# A minibinder against a Deltaproteobacteria heme-binding protein

A phenylalanine on a surface helix is the landmark of this site on the heme-binding protein from Deltaproteobacteria bacterium. Beside that helix runs a β-strand with backbone groups free to pair with a partner, here a minibinder of 75 residues.

Target sequence: MSSKSSATHVNPLGGTMQSQLSLGLEEAQRAIAAVFEQAAKDGRAVAVAVVDNHGELIACARMNGAHARVLRHAIRKAHTAAIMGRDTTQFKKDMEAAGRILDDYGDPTLTTLQGGLVVRVDKQIVGAIASGGSPRMRDVEMAKIGLDAMGL

Starting binder sequence: SEDENVDLLFEVLGDEEKAKKFLKLIKKAGVVKATLNPIKKDENGNERRYLVTFEYDAKKGTLKQLSKIDLDANR

The predicted pose of the binder on its target:
């Protein structure tokens, strides 16, 4: 029999403390390394961005040969996925199903470009990742390679 | 020099092995620009977060810090 049954622990001043799990720099470095390793095998130059659970940048990098615009798009895709709580492909679908357009959100940092992937641990959003510089669905596949390398 | 590149990353990352590992990634993958968000402790033990952007010139083999933004300066 456990002696820990039923005890209720509360903050003696009231309230419930909050904590939030988020990606860190080591997860981001592993993801960037894995994406760039695959991009080199593909003979392609790409960019990657990893953001925390608030959509704020943890790390990003751009290979030689990838246009600077590609990195900016990757940052916006990862940011959008984190703050909207869904992959950018799904965000676009949900937005259109609701009869909205991107301008309705009034936030120029948002994008519906595909390739922004939410990163979750136990259903909790801990951040997001995106890649740019690959054709269409390959950006999604590249971001997934980075996500898988995080070791979550 | 490679020692200077490692020292620059060490100043930001605070760990020589992390600095060498990141420099190796930059060189192997042909990275030209990267941004890192290190968390450091100040003299009072408070966490300070920074965004530090680097540029790597593969022809010269030199890493240069382009900017450092203190994310906690206005909090």
């Amino acid at each position: 029999m456990s002696s820990k049954s039923s005890a209720t622990h509360v903050n003696p001043l009231g309230g419930t403390m909050q904590s939030q799990l988020s990606l860190g720099l080591e997860e981001a470095q592993r993801a960037i390394a894995a994406v760039f390793e695959q991009a080199a095998k593909d003979g392609r130059a790409v960019a990657v961005a990893v953001v925390d659970n608030h959509g704020e940048l943890i790390a990003c990098a751009r290979m030689n040969g990838a246009h600077a615009r590609v990195l900016r798009h990757a940052i916006r895709k990862a940011h959008t996925a984190a703050i909207m709580g869904r992959d950018t492909t799904q965000f676009k679908k949900d937005m259109e199903a609701a009869g909205r357009i991107l301008d309705d959100y009034g936030d120029p940092t948002l994008t519906t470009l595909q390739g922004g992937l939410v990163v979750r641990v136990d259903k909790q959003i801990v951040g997001a990742i995106a890649s740019g510089g690959s054709p269409r669905m390959r950006d999604v596949e590249m971001a997934k390679i980075g996500l898988d390398a995080m070791g979550l | 020099s490679e020692d200077e590149n490692v020292d620059l990353l060490f100043e930001v990352l605070g760990d020589e092995e992390k600095a060498k590992k990141f420099l190796k990634l930059i060189k192997k993958a042909g990275v030209v620009k990267a941004t890192l968000n290190p968390i450091k402790k100040d003299e009072n033990g408070n966490e300070r977060r920074y965004l530090v952007t680097f540029e790597y010139d593969a022809k010269k083999g030199t890493l240069k810090q382009l900017s450092k933004i203190d994310l906690d300066a206005n909090r």

The binder's second helix lies along the target helix from E26 to the phenylalanine, F36. Its first strand and the preceding loop form backbone hydrogen bonds with target I58, C60, R62 and N64. All structures and changes in binding described here come from computation, not measurement. Each design is compared with the template, meaning the best design so far, and every replacement is in the binder.

## The target helix and the surroundings of F36

With L13→F, predicted binding is improved. The leucine, in the binder's first helix, only grazes target L25, whereas the phenylalanine rests against both L25 and Q29 of the target. The larger ring probably fills space that leucine leaves open. F13 becomes part of the template.

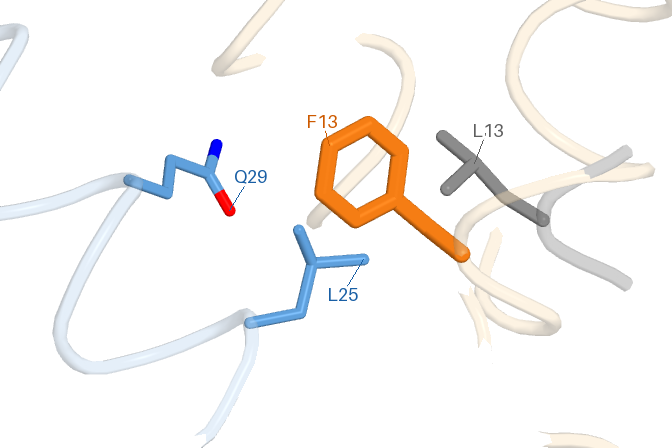
L13→F is shown beside target L25 and Q29, with the old side chain in gray, the new one in orange and target residues in blue. These views use one predicted model apiece and draw its polar contacts as dashes; only those that persist from model to model count as bonds in the text.

V31→F is predicted to bind far worse. In the template, this valine in the loop after the second helix sits against target F36. The variant has no reliable bound model, so its contacts are unknown, but a ring may be too bulky for the space beside F36.

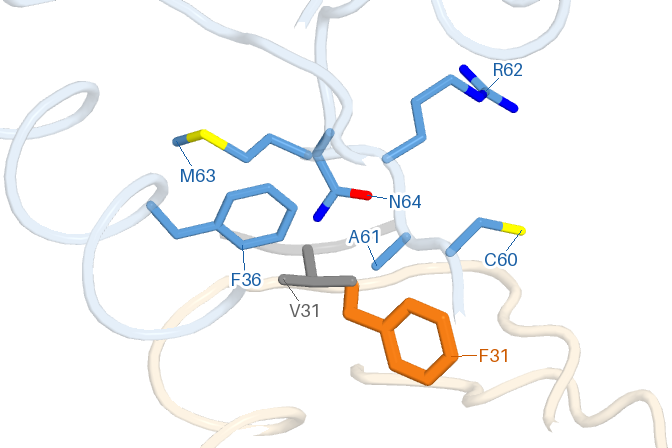
V31→F is shown with target F36 and the stretch from C60 to N64.

A29→E is computed to be strongly unfavorable. The alanine, at the end of the second helix, also touches target F36, and the variant cannot be placed with any certainty. A carboxylate would plausibly be costly to bury against an aromatic ring, especially with target E37 nearby.

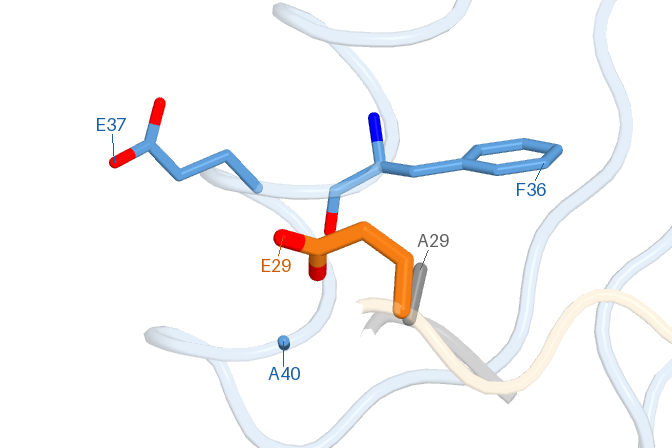
A29→E is shown with target F36, E37 and A40.

The design F22→L/L25→G/G30→Y is expected to be a much weaker binder. In the template, binder F22 meets target Q29, binder L25 covers target I32, A33 and F36, and the backbone of binder G30 bonds to target N64. No dependable complex emerges for the variant. Glycine would remove a central hydrophobic side chain and could loosen the helix, though none of the replacements can be blamed individually.

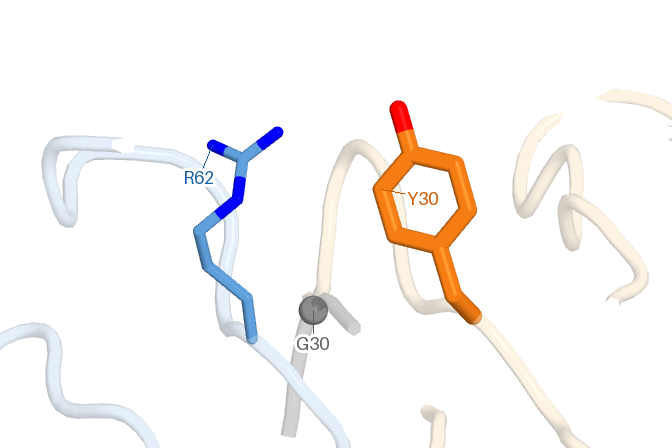
G30→Y is shown near target R62, with the variant laid onto the template's pose.

Predicted binding is sharply reduced by F13→G. Glycine has no side chain to take over the ring's contacts with target L25 and Q29, and the binder's position becomes uncertain. Together with the leucine result, this suggests that position 13 needs hydrophobic bulk to reach the target.

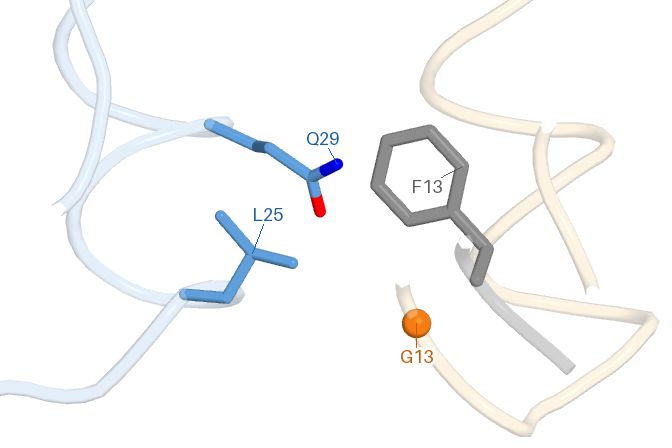
F13→G is shown with target L25 and Q29.

K18→E leaves predicted binding essentially unchanged. The lysine, in the second helix, forms a salt bridge with target E26. The glutamate still lies against E26, now as a like charge, and hydrogen-bonds to target Q29. Elsewhere, the backbone of binder F22 gains a hydrogen bond to target Q29, and binder L51 meets target L57. These gains may offset the repulsion, or the salt bridge may contribute little. The template keeps K18.

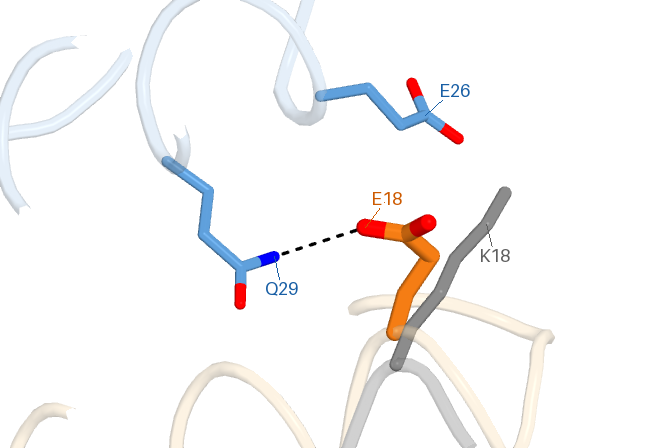
K18→E is shown with target E26 and Q29.

## The paired strands and the adjoining helix end

The K33→F design is predicted to bind much worse. The lysine belongs to the binder's first strand and pairs with target R62 through its backbone, which phenylalanine could in principle do as well. The variant yields no trustworthy pose, and the known contacts do not explain the loss.

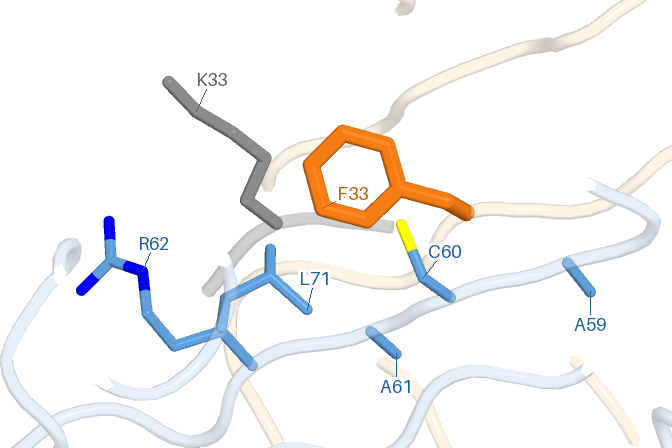
K33→F is shown with target A59 to R62 and L71, with the variant laid onto the template's pose.

Further along that strand, T35→F is computed to be unfavorable. The backbone hydrogen bond with target C60 survives, but the side chain leaves target L57 and settles against C60 and L71. A compact, β-branched residue that reaches L57 seems to suit this position better than a large ring.

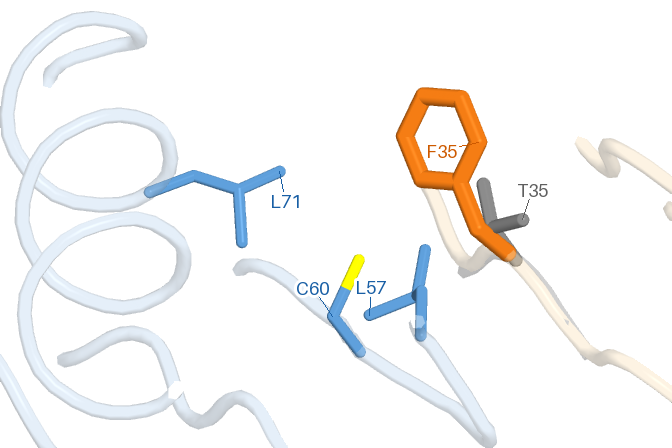
T35→F is shown with target L57, C60 and L71.

For A29→M/V31→D/V32→Y, predicted binding is greatly reduced. Binder A29 and V31 both touch target F36 in the template, while V32 pairs with the backbone of target R62 and leans on R62 and N64. The variant's placement is unresolved. Aspartate beside F36 is a reasonable suspect, but its effect cannot be separated from those of the two larger side chains.

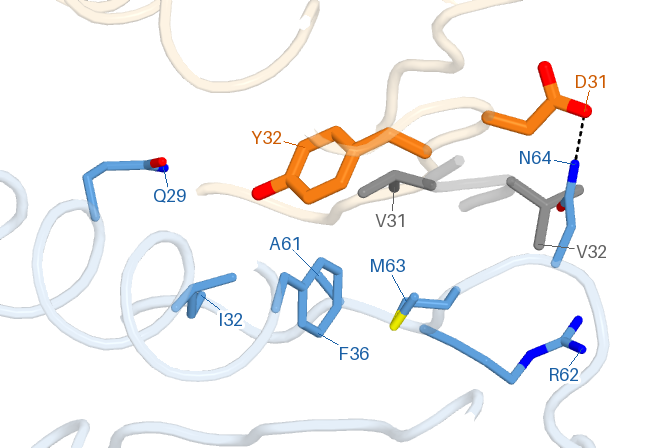
V32→Y and V31→D are shown with target residues including I32, F36, R62 and N64.

L25→I/A29→I/G30→K is expected to give a far weaker binder. The original residues contact target I32, A33, F36 and N64, and no credible model shows what becomes of those contacts. Two β-branched isoleucines could strain the second helix or fit poorly against the target, and the loop may not accommodate lysine. Any of these could contribute.

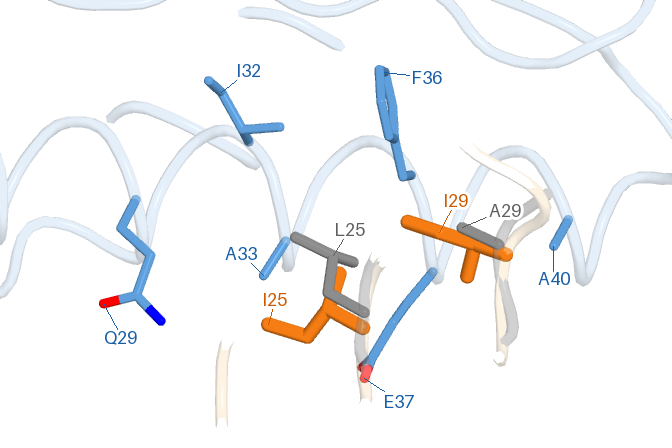
A29→I and L25→I are shown against the target helix, including I32, A33, F36 and A40.

A34→V is computed to be highly unfavorable. Both alanine and valine at this strand position lie against target A61, so the contacts alone do not account for the difference. One reading is that the fit is already tight and two more methyl groups crowd the paired strands.

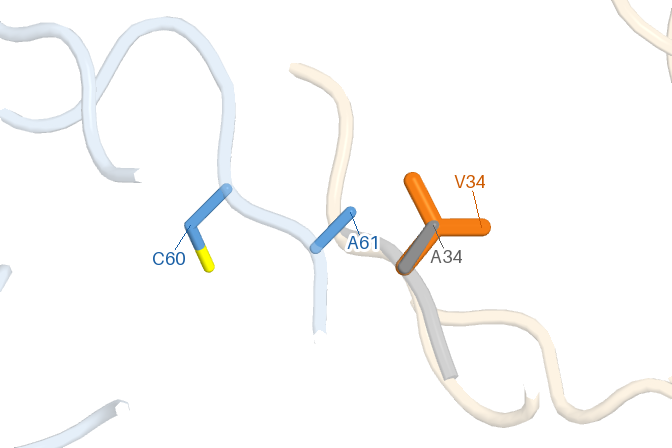
A34→V is shown with target C60 and A61.

With A29→Y, the design is predicted to bind better. Alanine reaches only target F36, while tyrosine extends across F36, E37 and A40. Binder L51 also picks up target L57, and the backbone of binder K18 loses a hydrogen bond to target Q29. There is evidently room at position 29, so the earlier glutamate probably suffers from its charge more than its size, whereas a flat, neutral ring can cover the helix surface. Y29 is carried forward.

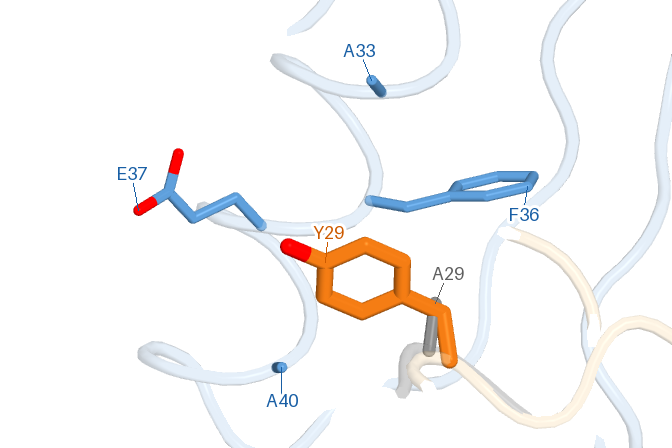
A29→Y is shown with target A33, F36, E37 and A40.

Predicted binding stays about the same with K33→L. Leucine keeps the backbone bond to target R62 and removes a positive charge close to that arginine, so the repulsion appears to cost little. Since leucine is tolerated, the phenylalanine result on the earlier template may reflect ring size or shape more than loss of the lysine. K33 remains in the template.

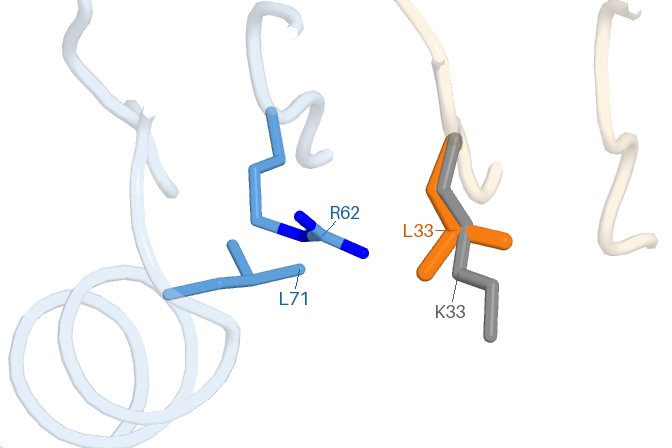
K33→L is shown with target R62 and L71.

Y29→E/V32→K/A34→E is predicted to bind far worse. It puts charges where the template has close contacts with target F36, E37 and A40, with R62 and N64, and with A61, respectively. No convincing bound arrangement is found. The result agrees with the single replacements at binder positions 29 and 34, although it isolates none of its own.

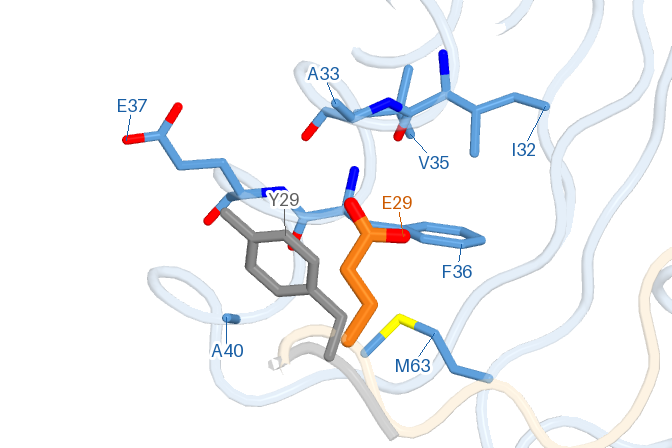
Y29→E is shown with target residues including F36, E37, A40 and M63, with the variant laid onto the template's pose.

## The strand edge from target L57 to N64

N37→W greatly reduces predicted binding. The asparagine, late in the first strand, pairs with the backbone of target I58, rests on that residue, and hydrogen-bonds through its side chain to the backbone of target L57. Tryptophan keeps the pairing and spreads over target D52, E56, L57 and I58, but gives up the side-chain bond. Binder L51 also loses target L57, while binder K18 regains its backbone bond to target Q29. Touching more of the target apparently does not compensate for losing a well-placed polar group.

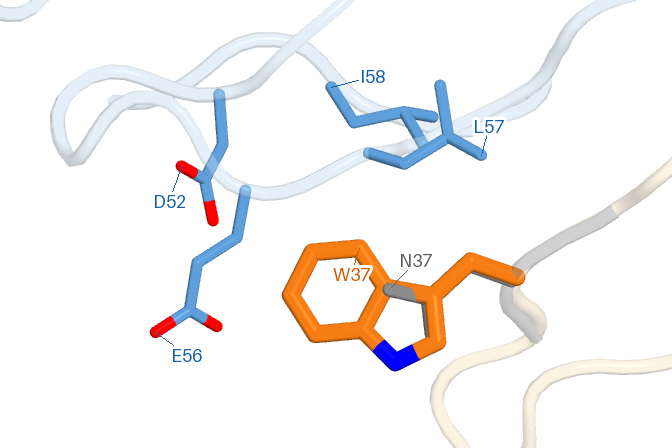
N37→W is shown with target D52, E56, L57 and I58.

N37→Q is expected to make a stronger binder. Glutamine has the same contacts as asparagine with target L57 and I58, so they do not explain the gain. Its extra methylene may let the amide reach the L57 backbone with less strain. Q37 joins the template.

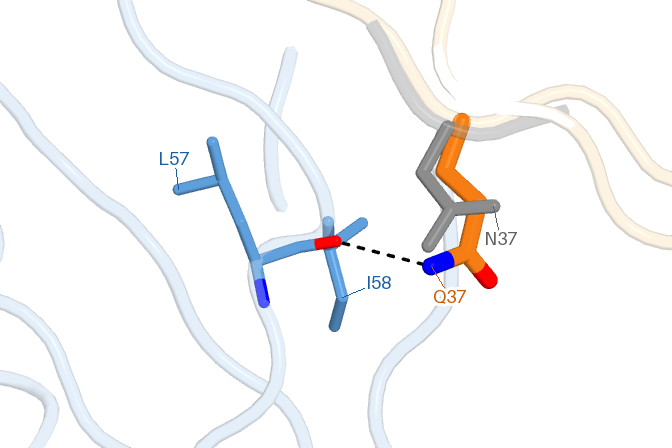
N37→Q is shown with target L57 and I58.

The combination G30→N/T35→V/P38→S is computed to be favorable. In the loop, N30 keeps glycine's backbone bond with target N64 and adds side-chain contact with it. V35 retains threonine's contact with target L57 and its bond to C60, and now also nestles against C60, as might be expected of a similarly shaped but more hydrophobic residue. Neither proline nor serine at 38 touches the target consistently, though removing proline could relax the strand. The credit cannot be divided, and all three replacements are kept.

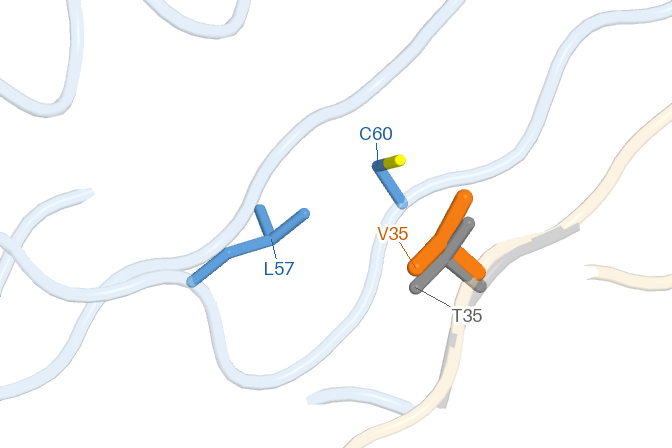
T35→V is shown with target L57 and C60.

## The whole interface

The best design is the last one, carrying L13→F/A29→Y/G30→N/T35→V/N37→Q/P38→S. It is predicted to bind far better than the starting design, and its interface is modelled with confidence.

Final binder sequence: SEDENVDLLFEVFGDEEKAKKFLKLIKKYNVVKAVLQSIKKDENGNERRYLVTFEYDAKKGTLKQLSKIDLDANR

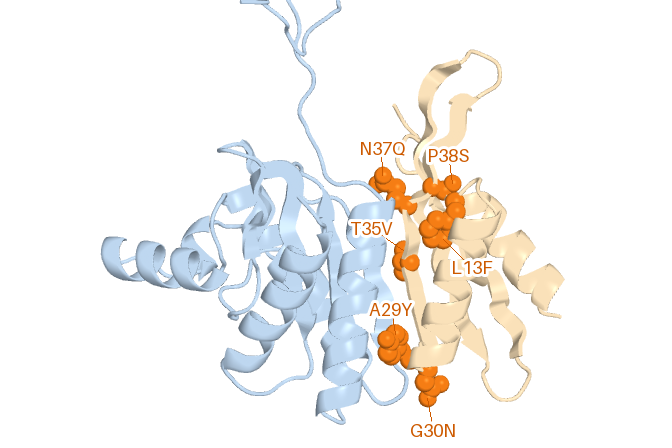
The final complex is shown with the target in pale blue, the binder in pale orange and the side chains that differ from the start as orange spheres.

Along the target helix, the predictions favor a largely hydrophobic cover: phenylalanine at binder position 13 against target L25 and Q29, and tyrosine at 29 across target F36, E37 and A40. Binder V31 supplies a compact neighbor for F36. Binder F22 and L25 complete this face, although neither is tested alone.

Along the target strand, they favor backbone pairing from I58 to N64, supported by modest side chains. In the binder, that means alanine at 34, a small β-branched residue at 35, and an amide at 37, preferably glutamine, to reach the backbone of target L57. The final model also has binder N30 and V32 against target N64, L36 against target L25 and A59, L51 against target L57, and R49 in a salt bridge with target E56.

The charges at binder positions 18 and 33 appear to matter little. What the predictions argue against is glycine at 13, acidic residues facing target F36, even the small step to valine at 34, and large aromatic side chains at 31, 33, 35 or 37.